# Phenylalanine, groove and loop: a minibinder on an aminoacyl-tRNA synthetase domain

A phenylalanine near the N-terminus marked one end of the site on the target, a class I aminoacyl-tRNA synthetase anticodon-binding domain-containing protein from Burkholderiaceae. Across it lay a 64-residue minibinder with two helices. All structures and binding effects here were model predictions, and experiments might show otherwise.

Target sequence: MRDKAKFAEDVRNHVCNVLLSEGMIDLAFDAKLTCDEVLDTLQPLLTRNTPFRAQTLLHSALADPRRTLDVLDSTLSTLKQLPQWHASALQDAVTQAAALHEIAAPNAHVICKCWMLFGPSPLNVYSCMQALGRDSVCRRCEAVLESFRSNLMVS

Starting binder: MRRRRRRRTRRERRRRRRRIRIFARVVEEEAEKLYDKYGDEDGIEEAIKEIIKKAFEEIYKEEQ

Computed backbone of the complex, before any changes:
Amino acid sequence: MRDKAKFAEDVRNHVCNVLLSEGMIDLAFDAKLTCDEVLDTLQPLLTRNTPFRAQTLLHSALADPRRTLDVLDSTLSTLKQLPQWHASALQDAVTQAAALHEIAAPNAHVICKCWMLFGPSPLNVYSCMQALGRDSVCRRCEAVLESFRSNLMVS
Amino acid sequence: MRRRRRRRTRRERRRRRRRIRIFARVVEEEAEKLYDKYGDEDGIEEAIKEIIKKAFEEIYKEEQ
Repeated sequence: MRDKAKFAEDVRNHVCNVLLSEGMIDLAFDAKLTCDEVLDTLQPLLTRNTPFRAQTLLHSALADPRRTLDVLDSTLSTLKQLPQWHASALQDAVTQAAALHEIAAPNAHVICKCWMLFGPSPLNVYSCMQALGRDSVCRRCEAVLESFRSNLMVS
Repeated sequence: MRRRRRRRTRRERRRRRRRIRIFARVVEEEAEKLYDKYGDEDGIEEAIKEIIKKAFEEIYKEEQ
């Protein structure tokens, strides 16, 4: 249970971090999306970490679970140490981490959308990572990695 | 084409700033109020949805 001030701070941070730096407001107005359609598009960013859904999607994404695990590991390490936290740097980091394991850029983007957005989305995944910030993104990636490792050990 | 793109970019920035200002105002007005409704559970997602809805409605009204 949260106190009132912490609750309000969390609400403010989520709205500001996601909406104001993502350009989602402009996208919705220009495309004439309804409020429900905007909320559906934002749902992955508003939901607290759900590693089981991401793990299921990742298991399917490349049909190569070991290499997928290696990409996630390298991605997390790179993101923790990335000097500049903006969309183009994030895209380069994710692409380079995947390339270390012979995964081409299109598949690197698919993997990233799986653990960030739980599948296909009109949102730019790297803009979403920029908006959520290093700590939130890394925590999300860590939770997915842990779930994925656990699933591979059981199966 | 560059001159038209530059002028359109300036208009887009002003529009974006106005929309951001509206969202910031709605967030400031509503965040603590929603504690009574959503603070006892994992309701922060619902509080955020309600704020987004209110702000979006105000922007649509402003731009009509």

Each step made substitutions in the template, the best binder up to that point, and was judged against it.

## The target's helical face

Step 1 combined I20→W, A31→F and E45→I. Binder I20 had grazed target L20, A31 had rested against target A8 and V11, and E45 had touched target L46 and hydrogen-bonded to Q43. The set was predicted to be unfavorable for binding and was dropped. No reliable placement emerged. Crowding at position 31 was plausible, but no substitution could be singled out.

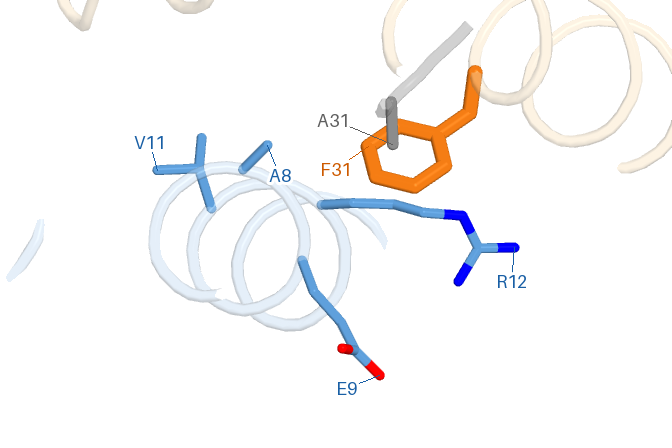
Binder A31→F beside target A8, V11 and R12, with the old side chain gray, the new one orange and target residues blue. Only one of the repeated predictions is pictured each time, with dashes for its possible hydrogen bonds; only those that persist from model to model count as bonds in the text.

Step 2 paired I20→F, at the edge of target L20, with I44→Q, where isoleucine had covered target F7, D10 and V11. The pair left the modelled binder about as sticky as before and was not kept. F20 settled against target L20 and I25, while Q44 made only glancing contacts, so a gain may have offset a loss.

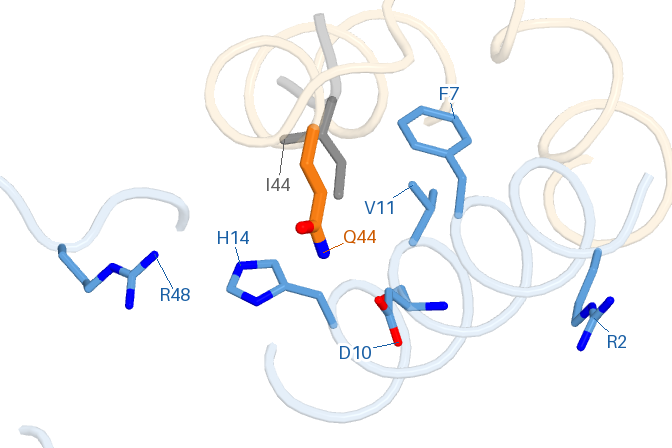
Binder I44→Q among target F7, D10, V11 and H14.

Step 3 made E28→D, shortening an acid that had brushed target R12. Predicted binding held steady, and the template stood. D28 formed a salt bridge with that arginine, perhaps too exposed to water to add much.

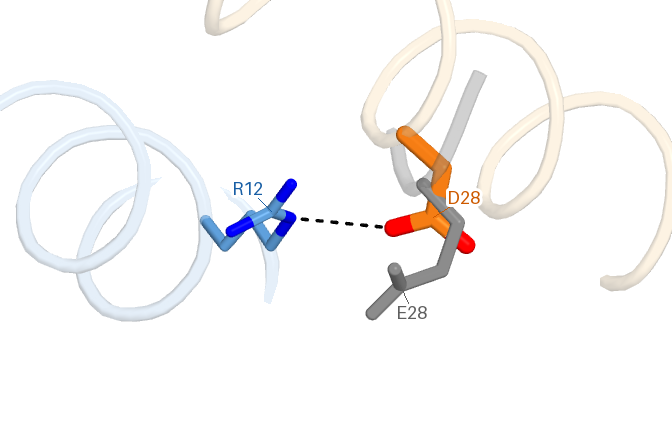
Binder E28→D next to target R12.

Step 4 tried I51→V, at a residue lightly touching target V11 and V15. The computed interface became neither stronger nor weaker, and isoleucine stayed. Valine grazed only V11, and the missing methyl group had probably contributed little.

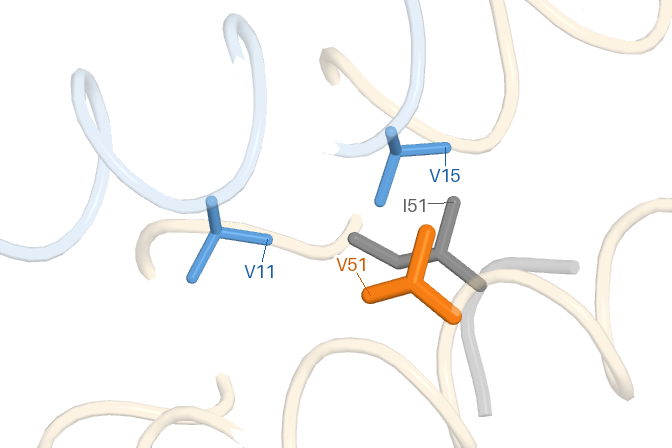
Binder I51→V near target V11 and V15.

Step 5 joined R16→G and E28→P. Binder R16 had formed a salt bridge with target D26, and E28 had lain near target R12. The pair was unfavorable for predicted binding and was discarded. The binder's position became uncertain. Glycine removed a charge partner and both new residues tend to disrupt helices, so either could have been responsible.

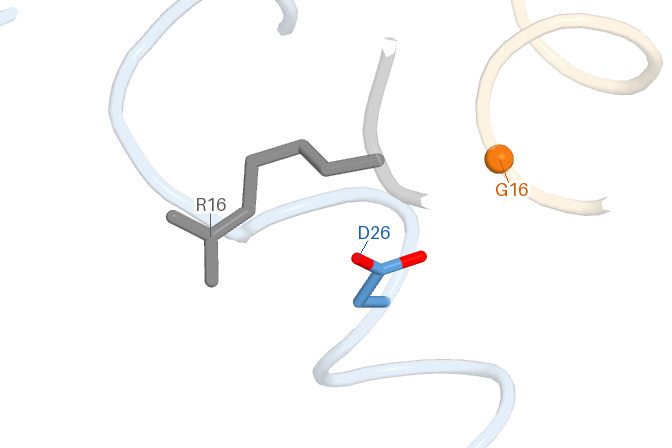
Binder R16→G opposite target D26.

## Around target F7 and the L46 loop

Step 6 introduced Y35→F, I44→V and I48→S. Binder Y35 had lain over target D3, K4 and F7, hydrogen-bonding to the R2 backbone. I44 had touched target F7, D10 and V11, and I48 target V11, H14, V15 and L46. Together the substitutions made the binder stickier in the prediction, and all entered the template.

F35 kept its neighbors without the hydrogen bond, V44 also reached target H14, and S48 made only faint contact. Binder K53 paired with target D36, and binder E57 met target C35. Smaller side chains may have let the second helix settle differently, though no single substitution could be credited.

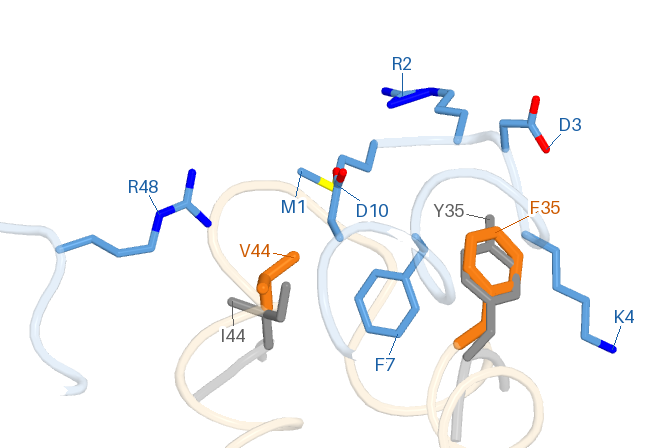
Binder I44→V and Y35→F around target R2, K4, F7 and D10.

Step 7 made E45→Q, where glutamate had hydrogen-bonded to target Q43 and leaned on L46 and T47. The predicted binding improved, and Q45 was carried forward. It gave up Q43 but reached target H14 and R48, hydrogen-bonding to the latter's backbone, while salt bridges shifted elsewhere. An amide can donate hydrogen bonds, unlike a carboxylate, which probably suited this loop.

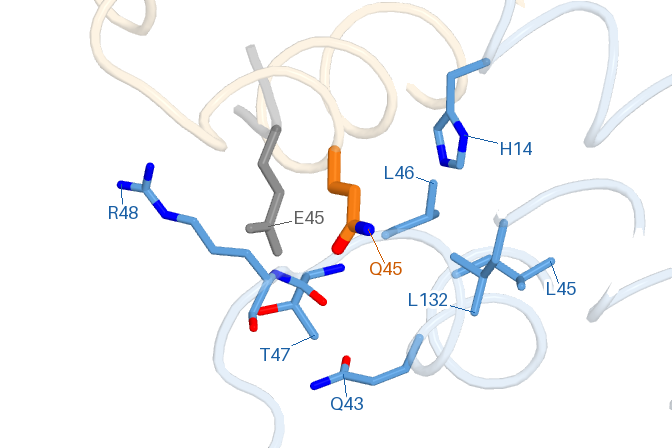
Binder E45→Q beside target H14, Q43, L46, T47 and R48.

## The hydrophobic groove and its rim

Step 8 tested I52→V, at a residue nestled among target V15, L42 and L46. The modelled interface became much weaker, and the substitution was rejected. Valine packed against target L19 instead, and binder Q45 lost its packing on target L46 and T47. Isoleucine's extra reach apparently mattered here, unlike at neighboring position 51.

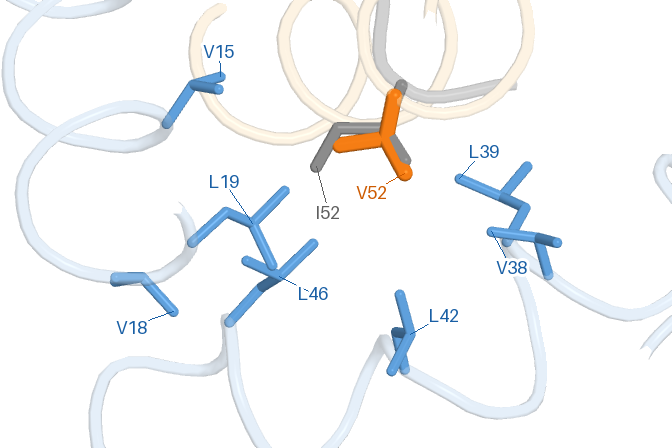
Binder I52→V among target V15, L19, L42 and L46.

Step 9 made F23→L, replacing a ring that had rested on target L19 and I25. This was predicted to be favorable for binding and joined the template. Leucine kept only L19, which binder F56 now also touched. The smaller side chain may have made room for that neighbor.

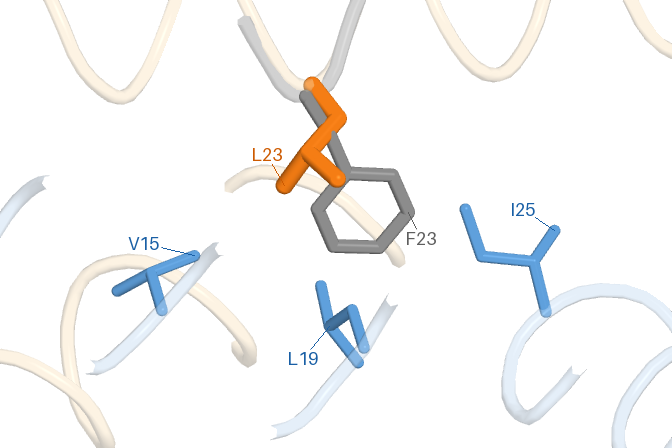
Binder F23→L near target V15, L19 and I25.

Step 10 returned to the loop with Q45→E. Glutamine had touched target H14, L46 and T47 and hydrogen-bonded to the T47 and R48 backbone. The substitution rendered the modelled binder far less sticky and was set aside. Glutamate turned back to target Q43 and lost the backbone bonds, supporting the inference that the amide helped in this template.

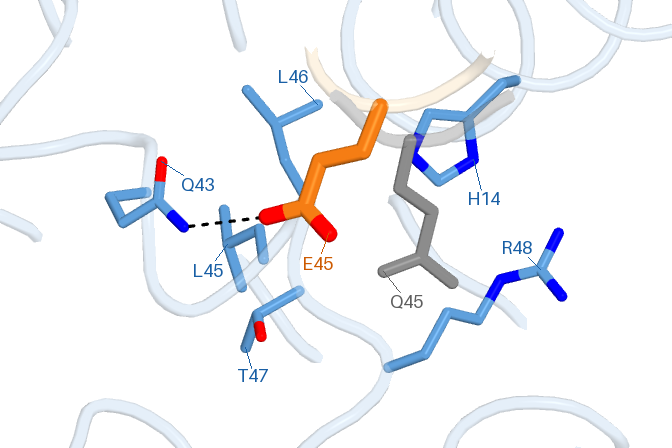
Binder Q45→E beside target H14, Q43, T47 and R48.

Step 11 tried R16→Y, at an arginine salt-bridged to target D26. Predicted binding worsened sharply, so R16 remained. Tyrosine lay against target I25, but this evidently did not replace the charge pairing.

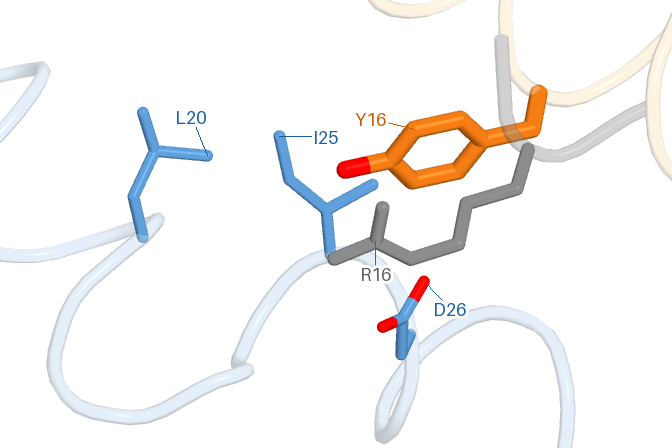
Binder R16→Y near target I25 and D26.

Step 12 made F56→A, where the ring had spanned target L19, A28, F29 and V38. The computed interface became far weaker, and the template was unchanged. Alanine touched only target F29 and C35, probably leaving a hydrophobic hollow unfilled despite new contacts along the first helix.

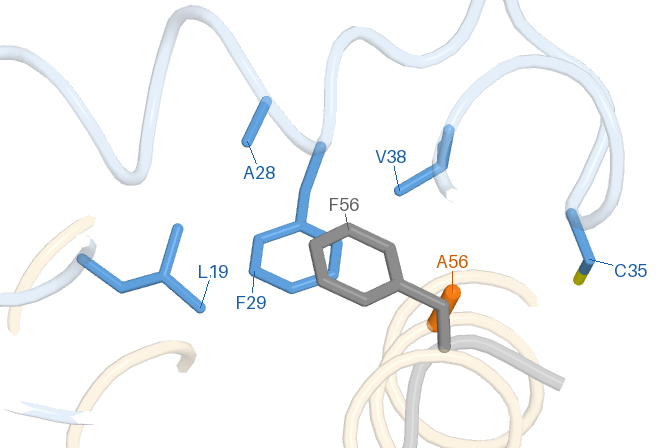
Binder F56→A among target L19, A28, F29, C35 and V38.

Step 13 introduced A24→L, at a position with no consistent target contact. It was neutral for predicted binding and was not adopted. Leucine just reached target C16 and binder L23 met target L20, apparently burying too little to matter.

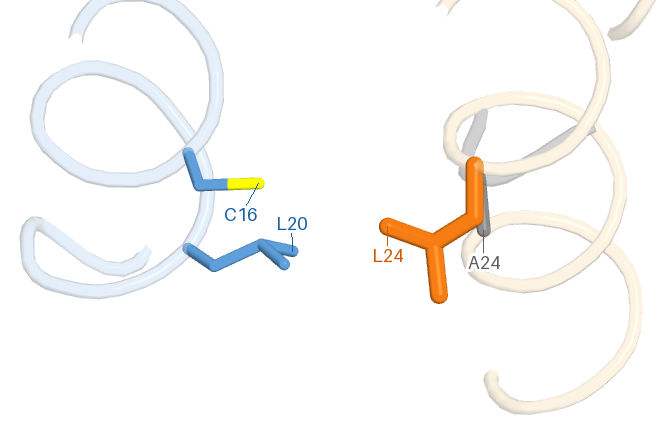
Binder A24→L near target C16 and L20.

Step 14 tested Y60→L. Tyrosine had covered target F29, T34 and C35 and hydrogen-bonded to the L33 backbone. The binder became much less sticky in the prediction, so Y60 stayed. Leucine merely skimmed target C35. The loss of the ring, the hydroxyl or both was the likely cause.

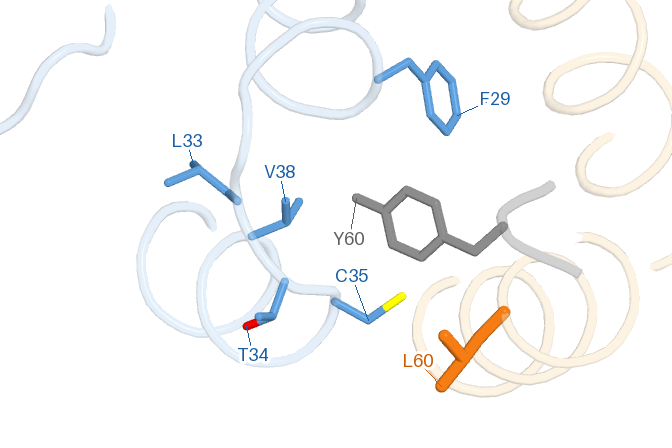
Binder Y60→L beside target F29, L33, T34 and C35.

## The target's N-terminal segment

Step 15 combined G39→W with Q45→E. Binder G39 had scarcely touched target R2 and F7, while Q45 had held the backbone of target T47 and R48. Predicted binding improved, and both substitutions entered the template.

W39 spread over target M1, R2, D3 and F7, and binder D36 and D40 formed salt bridges with target R2. E45 packed along the loop without the backbone bonds. Because Q45→E alone had fared badly in the same template, the gain was attributable to tryptophan, whose broad ring probably gave the target's tail a surface to rest on.

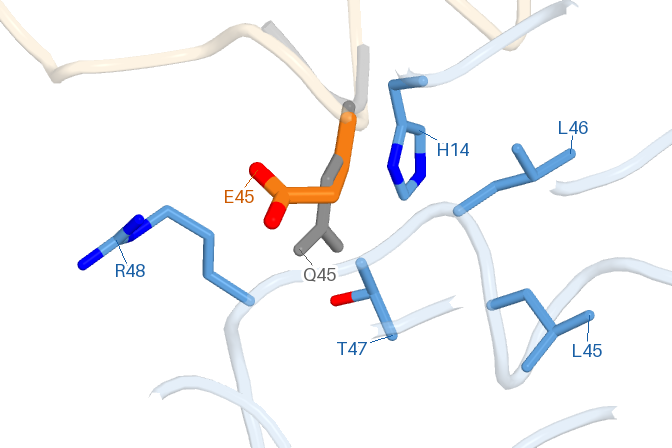
Binder Q45→E beside target H14, L46, T47 and R48.

Step 16 brought together R19→Q, F35→M and A47→S. Binder R19 had lain on target I25 and F29, F35 on target R2, D3, K4 and F7, and A47 on target F7. The modelled interface became far weaker, and the set was dropped. No dependable arrangement was found. Disturbed packing around target F7 was one possibility, but the substitutions were not tested separately.

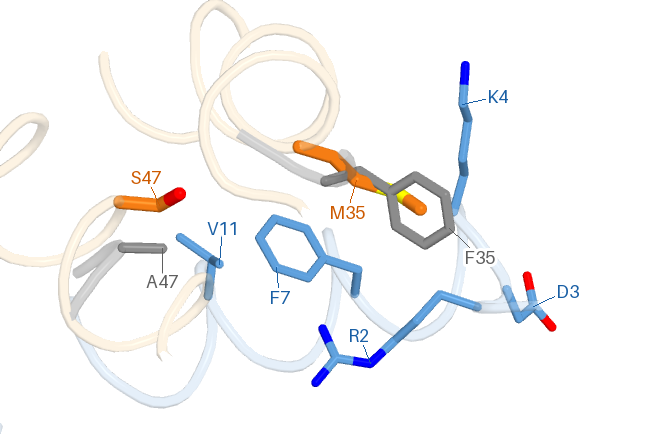
Binder F35→M and A47→S around target K4, F7 and V11.

## The whole interface

The best design came from step 15 and differed from the start by F23→L, Y35→F, G39→W, I44→V and I48→S. Its interface was confidently modelled, and its predicted binding was far better than the starting binder's.

Final binder: MRRRRRRRTRRERRRRRRRIRILARVVEEEAEKLFDKYWDEDGVEEASKEIIKKAFEEIYKEEQ

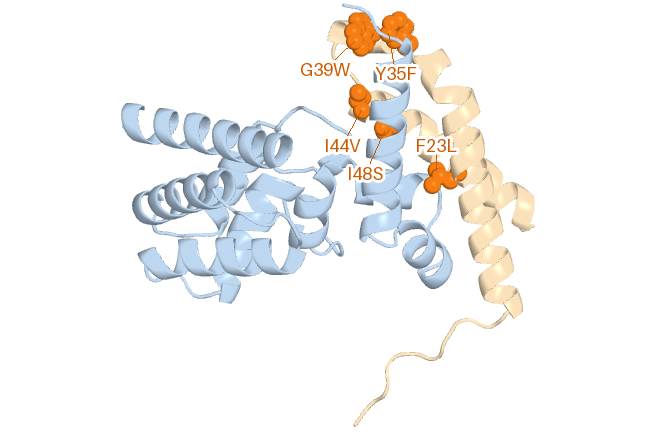
The final complex, with the target pale blue, the binder pale orange and side chains that differ from the start as orange spheres.

The predictions favored nonpolar cover for target F7 and the adjoining tail, above all tryptophan at binder position 39, accompanied by F35, V44 and acids facing target R2. Along the groove they favored isoleucine at binder position 52, phenylalanine at 56 and leucine over phenylalanine at 23. At the rim they favored binder Y60 reaching the target L33 backbone and binder R16 opposite target D26. Glutamine was preferred at binder position 45 before W39 arrived, but the two were never tried together.

Modest changes at binder positions 24, 28 and 51 made little predicted difference. The changes to avoid were shrinking I52 or F56, replacing Y60 with leucine, and removing the positive charge at position 16.